The starting design was a nanobody sitting against a mostly helical face of its target, a plasmid stabilization system protein from Methylocystis.

Target: MNAFIQRSARDDIIQHYLYFLEVESPDLADRFLVAMNQAVDKIAGAPLAGSPRHFANPALAGLRMWRIEGFDQIRVYYVVRNDVFTIVRILHNRRDLGAIFEDQDLDEPEME

Starting nanobody: EVQLVESGGGLVQAGGSLRLSCVASGITSSNNVMAWYRQPPGNERDWVATIYKDLLLYADSVKGRFTVSRDNAKNTLYLQMNSLEPEDTATYYCWDAENKIWGQGTLVTVSS

Predicted starting complex, target first:
Amino acid sequence: MNAFIQRSARDDIIQHYLYFLEVESPDLADRFLVAMNQAVDKIAGAPLAGSPRHFANPALAGLRMWRIEGFDQIRVYYVVRNDVFTIVRILHNRRDLGAIFEDQDLDEPEME
Amino acid sequence: EVQLVESGGGLVQAGGSLRLSCVASGITSSNNVMAWYRQPPGNERDWVATIYKDLLLYADSVKGRFTVSRDNAKNTLYLQMNSLEPEDTATYYCWDAENKIWGQGTLVTVSS
Repeated sequence: MNAFIQRSARDDIIQHYLYFLEVESPDLADRFLVAMNQAVDKIAGAPLAGSPRHFANPALAGLRMWRIEGFDQIRVYYVVRNDVFTIVRILHNRRDLGAIFEDQDLDEPEME
Repeated sequence: EVQLVESGGGLVQAGGSLRLSCVASGITSSNNVMAWYRQPPGNERDWVATIYKDLLLYADSVKGRFTVSRDNAKNTLYLQMNSLEPEDTATYYCWDAENKIWGQGTLVTVSS
């Protein structure tokens, strides 16, 4: 199944990457991206195997969570629509998810 | 076994442009996390740019002047360098974070 990384998730990836780069090293920052890419590949192979998450926001119906191996404090949040899964956010597990997802939008996957 | 070979380095006047290439031998995924680093003479290796899918990250010192791109059909990573400054003088290295492999480097010298 094809992955679509929406804008808010891209911003999350950039923030995590720059954080690891700043506080540790380019090696750790690159390892985070590799681990995240491996999680994305696993989701692509079994999109419905992720853990369901339920929020009041109806745009997020069917939201699922996937853990990033080696970076267990960071979670991938995604939805499956048709033949694409949209990565909605990539968030630290200590974040207030209710507040974040209250107004979370989904982008359209049609991008060049 | 994956190997990386950089090319396109040389001597250029300040304000000029160069395009570096990094050709990967062997098959790599178009989803591999790839990066450019540089080592100025007498200094440590510094991060320049990272590409993951269509996500592009740049060091502040090169943002707006350098563009990283990838041609998956040719297994080639590019670094387009514009508005070159003497401070950009360095050996430029390609990095495959998935396979943990460095290229041999290509020297860029920017003269006043």

Numbering runs sequentially along each chain, with no antibody scheme. All structures and effects here came from a prediction model's assessment of the interface, and nothing was measured.

In CDR2, binder T50 hydrogen-bonded to target Y17, binder Y52 lay across target L33, M36 and N37, and binder D54 formed a salt bridge with target R10. Binder K53, L55 and L57 covered target I5, I13, I14 and Y17 between them. In CDR1, N31 and V33 met the target around L33 to N37, while framework Y37 and W47 reached target Y17, L21, P26 and D30. Each design below mutated the template, meaning the best binder up to that point.

## Design 1: D54S and L55G

The D54S/L55G variant was predicted to bind far less tightly than the template. No reliable pose emerged, so new contacts could not be read. Serine lacks the charge that paired with target R10, and glycine has no side chain to cover target I13 and I14, but their effects could not be separated.

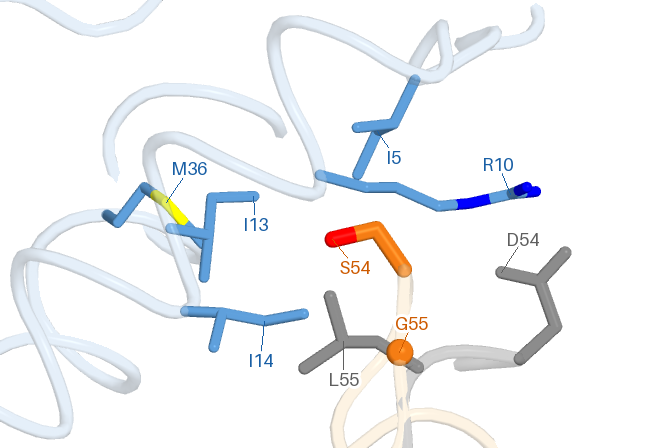
L55G and D54S laid onto the earlier design's pose near target R10, I13 and I14, with old side chains gray, new ones orange and target residues blue. Here and below, any dashes link polar atoms that lie close in one sampled model; the discussion ignores those that don't recur across predictions.

## Design 2: V33P and L57I

With V33P and L57I, the predicted hold on the target tightened. Proline kept valine's contacts with target L33 and V34. Isoleucine stayed on target I14 and Y17 and added L18, which binder W47 now reached too. Wider nonpolar coverage may have outweighed the lost backbone hydrogen bond between binder N31 and target N37. This became the template.

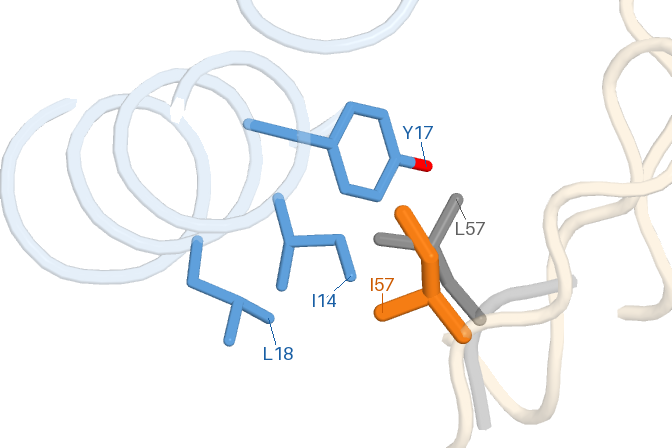
L57I beside target I14, Y17 and L18.

## Design 3: P33T and D54S

The P33T/D54S form performed far worse than the template in the prediction. Threonine kept target L33 but lost V34, serine made no lasting contact in place of the salt bridge to target R10, and binder Y37 lost its hydrogen bond to target D30. A polar hydroxyl may suit that greasy CDR1 contact poorly, though neither mutation was isolated.

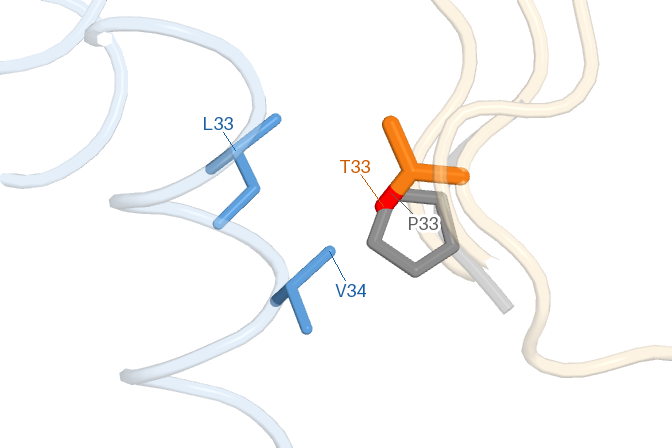
P33T beside target L33 and V34.

## Design 4: Y52H and E98Q

The Y52H/E98Q variant was expected to bind less tightly. Histidine still touched target L33 and N37, but lost M36 and the hydrogen bond to N37, which binder K53 took up. Position 98, in CDR3, only grazed the target either way. Binder Y37 also left target P26 and D30. A polar ring may be a poor cover for the leucine and methionine.

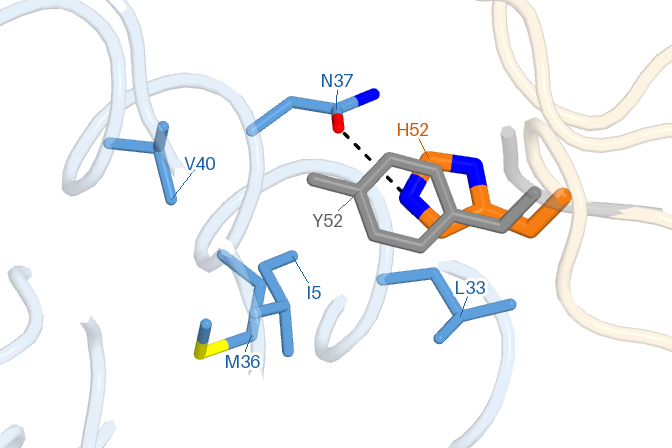
Y52H among target L33, M36 and N37.

## Design 5: L55F and E98V

With L55F and E98V, the modelled hold was essentially unchanged. Phenylalanine kept target R10 and I13 but missed I14, and valine had no consistent contact. Binder K100 gained a salt bridge to target D27, perhaps offsetting contacts lost by binder P33 and Y37. The template stayed.

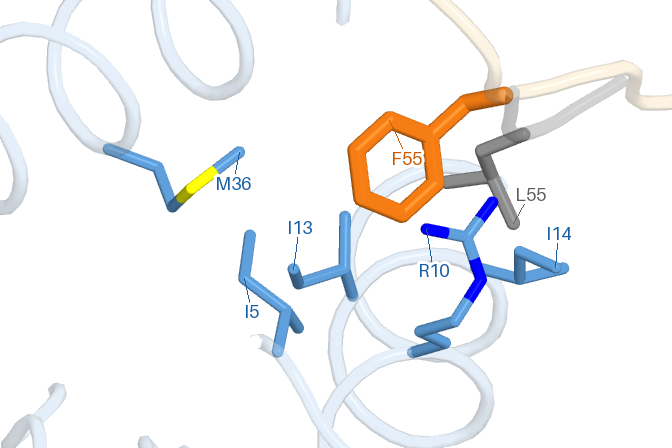
L55F near target R10, I13 and I14.

## Design 6: T50I and A97K

The T50I/A97K form did far worse in the model, with no dependable pose. Isoleucine cannot make threonine's hydrogen bond to target Y17. Binder A97 in CDR3 had rested against target D30, where lysine might look attractive, but a charge is costly to bury unless it pairs well. Either mutation could have been responsible.

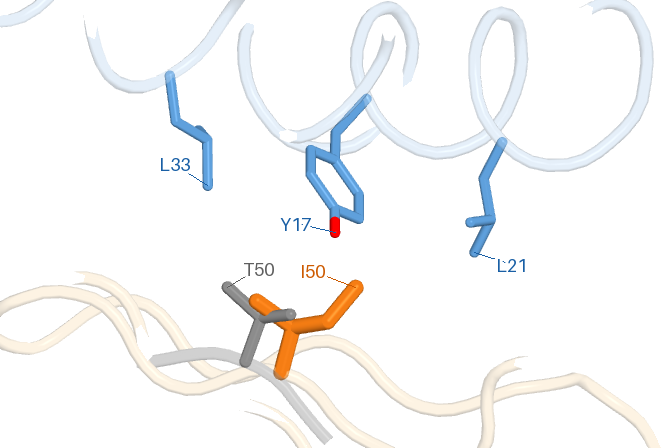
T50I near target Y17, L21 and L33.

## Design 7: I57L and A97L

The I57L/A97L variant had weaker predicted binding than the template. L57 touched the same target I14, Y17 and L18 as isoleucine, and L97 added target L33 to D30. However, binder P33 lost target V34, and binder Y37 lost target P26 and D30. The mutated residues' own contacts did not explain the drop.

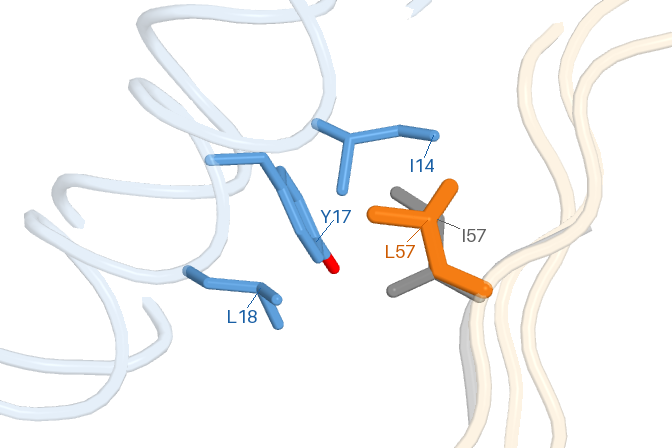
I57L against target I14, Y17 and L18.

## Design 8: T50L and Y52W

With T50L and Y52W, the computed hold loosened. Tryptophan kept all of tyrosine's contacts and spread onto target I5, I13 and V40. Leucine added target L33 but gave up the hydrogen bond to Y17. The lost bond or the added bulk may have hurt, and a larger footprint was evidently not enough.

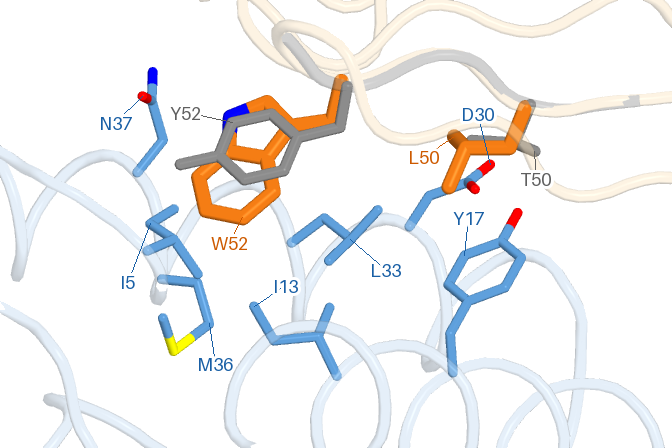
Y52W and T50L among target I13, Y17, L33, M36 and N37.

## Design 9: W95F and E98D

The W95F/E98D form was predicted to perform worse. Binder W95 in CDR3 had hydrogen-bonded to target D30, whereas phenylalanine, lacking the indole NH, only brushed it. D98 made no stable contact. Binder Y37 lost its bond to target D30 too, and binder Y52 its bond to target N37, suggesting a cost from unpaired polar groups.

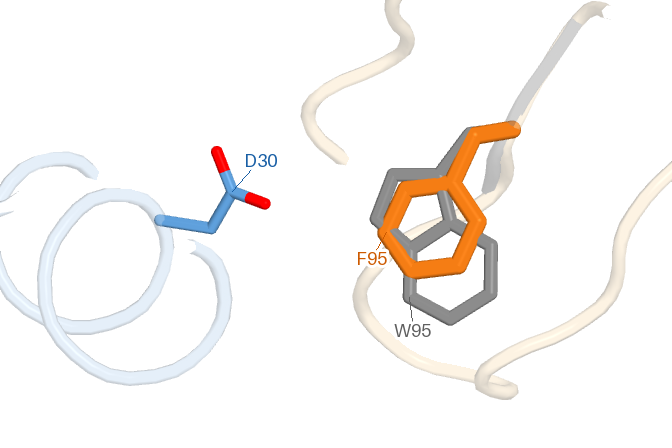
W95F beside target D30, with the old binder laid onto the new pose.

## Design 10: K53R and A97M

The K53R/A97M variant was predicted to bind more tightly. Arginine exchanged lysine's contact with target I5 for a hydrogen bond to N37. Methionine reached beyond target D30 to Y17 and L33, plausibly because its flexible, unbranched chain could fit between them. The gain came even though binder Y37 lost target P26 and D30. Both mutations went into the template.

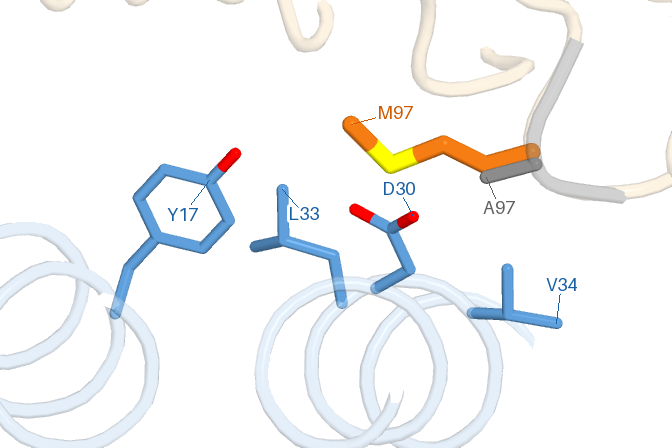
A97M among target Y17, D30 and L33.

## Design 11: R53I and I57Y

With R53I and I57Y, the predicted hold loosened sharply. Isoleucine lost the hydrogen bond to target N37 and hardly reached I5. Tyrosine kept target I14 and Y17 but not L18, while binder L55 slipped off target I14. The ring may have fitted this helix poorly, compounding the lost bond.

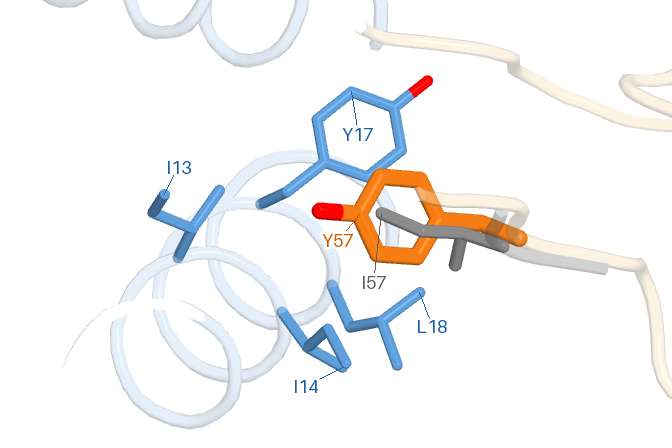
I57Y beside target I14, Y17 and L18.

## Design 12: T50W and L55F

The T50W/L55F form fared far worse in the model. Tryptophan touched target Y17 and L33 without threonine's hydrogen bond, phenylalanine traded target I14 for I5, and binder I57 lost target Y17. Since L55F had been tolerated in design 5, crowding at position 50 was the likelier cause.

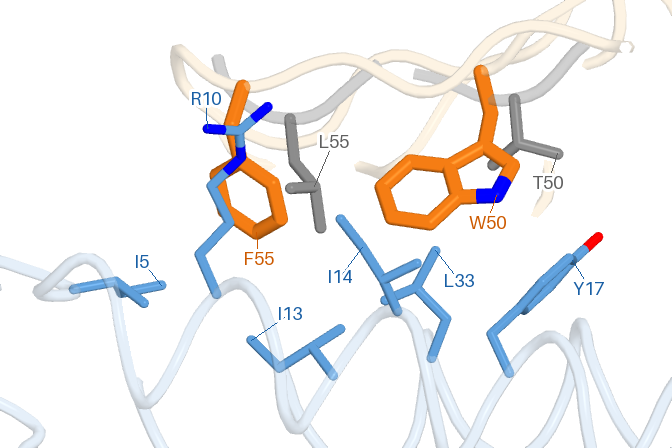
L55F and T50W near target I5, R10, I13, Y17 and L33.

## Design 13: D54A and E98D

The D54A/E98D variant was expected to bind about as tightly as the template, which was retained. Alanine lost both the salt bridge and a backbone hydrogen bond to target R10, while position 98 still just skimmed target V34. The salt bridge therefore looked dispensable, and its loss alone was unlikely to explain designs 1 and 3.

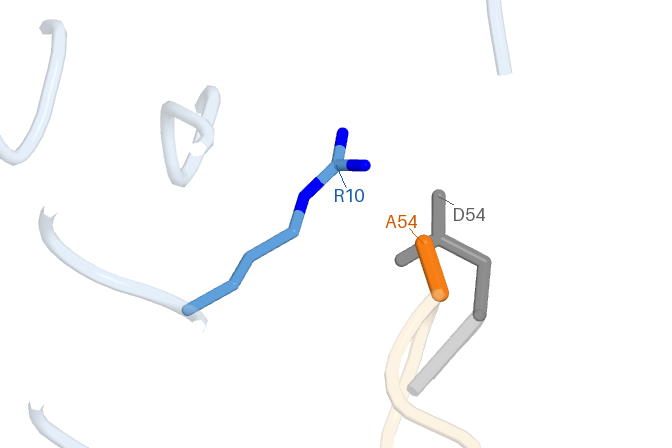
D54A beside target R10.

## Design 14: N31F and Y52Q

With N31F and Y52Q, the modelled hold weakened. F31 gained a backbone hydrogen bond to target N37, which asparagine had only grazed in this template. Glutamine touched target L33 and bonded to its backbone, but abandoned M36 and N37. As with histidine, a polar residue at 52 seemed to leave nonpolar surface uncovered.

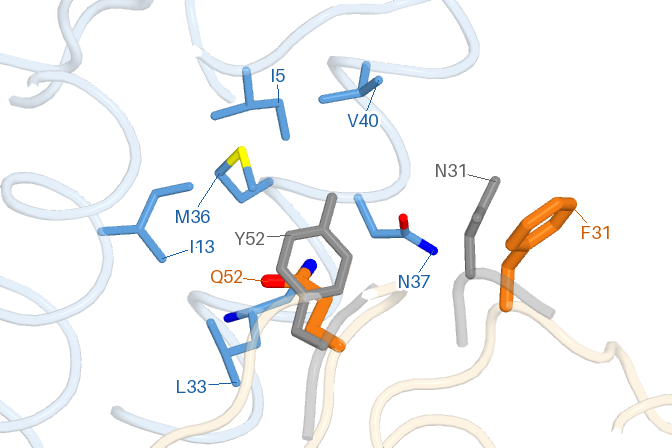
Y52Q and N31F near target L33, M36 and N37.

## Design 15: P33I and T50R

The P33I/T50R form had far worse predicted binding. Isoleucine touched target V34 as well as L33, and arginine kept a hydrogen bond to target Y17 while adding a salt bridge to D30. But binder W47 lost target Y17 and L18, and binder R53 its bond to target N37. The larger side chains may have displaced their neighbors.

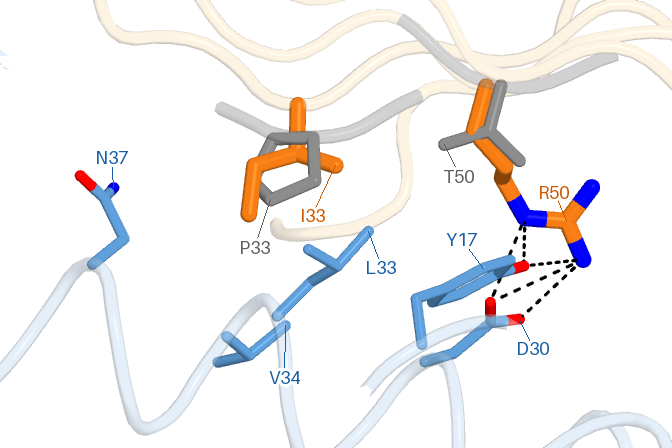
T50R and P33I near target Y17, D30, L33 and V34.

## Design 16: Y52I and L55V

The Y52I/L55V variant was computed to bind more tightly. Isoleucine covered target L33, M36 and N37 without tyrosine's hydrogen bond, and valine added target I5 to R10, I13 and I14. Binder R53 gained target I5 and V40, and binder N31 regained its backbone bond to target N37. Compact nonpolar side chains may have let CDR2 settle closer. This became the template.

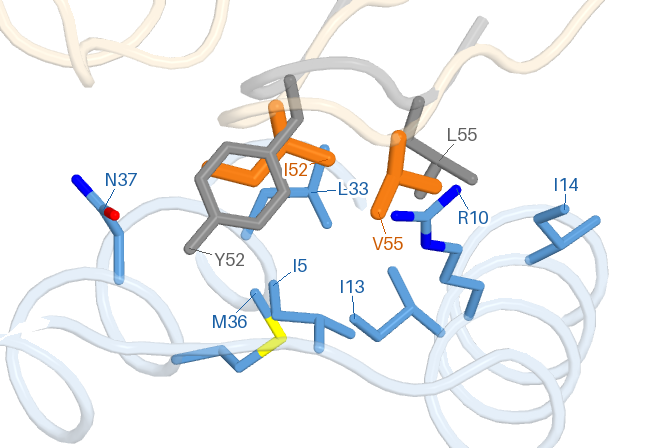
Y52I and L55V against target I5, R10, I13, I14, L33, M36 and N37.

## Design 17: D54V and E98D

With D54V and E98D, the predicted hold stayed about the same. Valine leaned on target R10 in place of the salt bridge, D98 remained peripheral, and binder V55 lost target I5. Again the charge at 54 appeared optional. Neither mutation was kept.

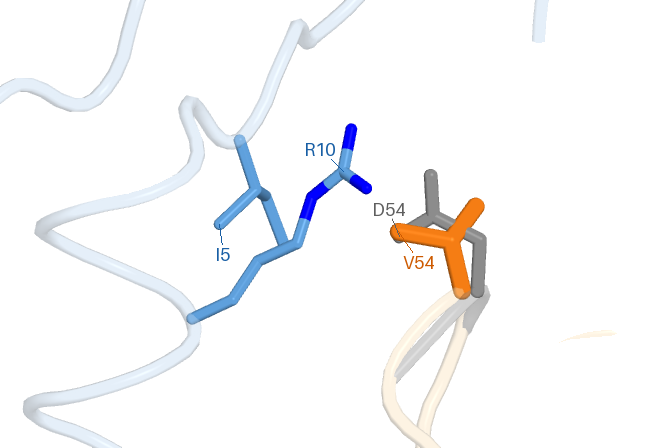
D54V near target I5 and R10.

## Design 18: V55W and M97R

The V55W/M97R form performed far worse in the prediction, and no trustworthy pose was found. Tryptophan may have been too large for valine's place among target I5, R10, I13 and I14. Arginine put a charge where methionine had met target Y17, D30 and L33, echoing lysine in design 6.

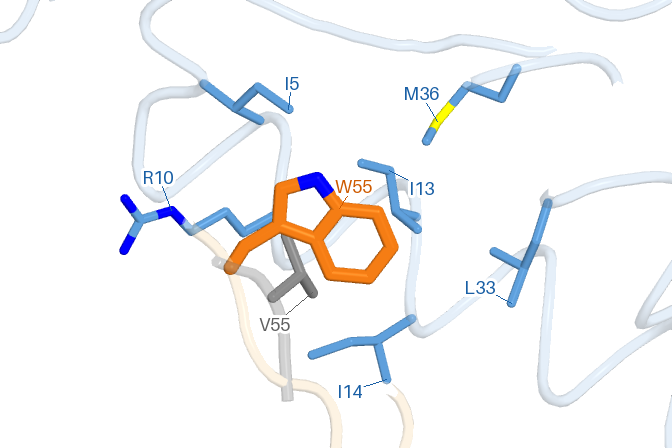
V55W near target I5, R10, I13 and I14.

## Design 19: N31S and K100R

The N31S/K100R variant was predicted to bind about as tightly as the template. Serine preserved the backbone hydrogen bond to target N37. Arginine in CDR3 formed a salt bridge to target D27 where lysine had no regular partner, but with no net benefit, perhaps because exposed charge pairs compete with water. The template stood.

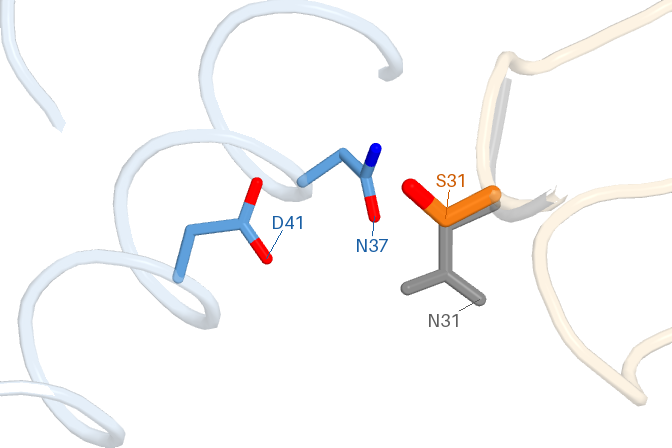
N31S near target N37 and D41.

## What this target wants

Design 16 was the best overall, with a confidently modelled interface and far better predicted binding than the start. It carried V33P, Y52I, K53R, L55V, L57I and A97M.

Final nanobody: EVQLVESGGGLVQAGGSLRLSCVASGITSSNNPMAWYRQPPGNERDWVATIIRDVLIYADSVKGRFTVSRDNAKNTLYLQMNSLEPEDTATYYCWDMENKIWGQGTLVTVSS

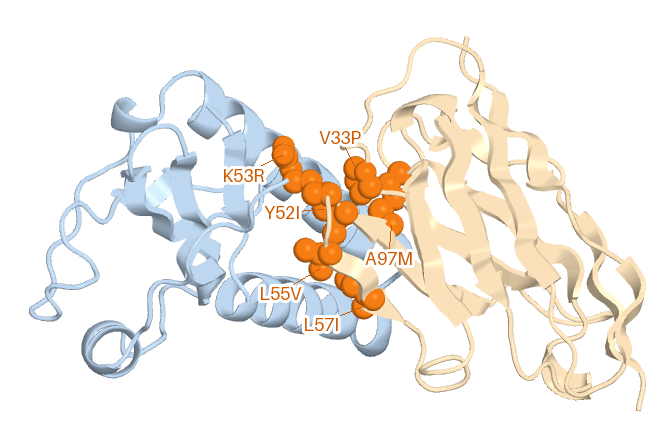
The whole final complex, with the target pale blue, the binder pale orange and side chains that differ from the start as orange spheres.

Mutations always came in pairs, so individual preferences are inferences. The predictions favored compact nonpolar side chains across the helical face: binder I52 on target L33 and M36, binder V55 on target I5, I13 and I14, binder I57 on target I14, Y17 and L18, and binder P33 on target L33 and V34. Flexible methionine suited position 97, between target Y17, D30 and L33.

They also favored particular polar partners. Binder T50 and W47 hydrogen-bonded to target Y17, binder W95 to target D30, and binder R53 to target N37, with a salt bridge to D41 as well. Binder positions 31, 54, 98 and 100 accepted some changes without predicted gain, although both designs with serine at 54 did badly.

The predictions argued against anything larger than threonine at binder position 50, histidine, glutamine or tryptophan at 52, glycine or tryptophan at 55, tyrosine at 57, and a positive charge at 97. On this surface, a close nonpolar fit appeared to matter more than extra bulk or additional salt bridges.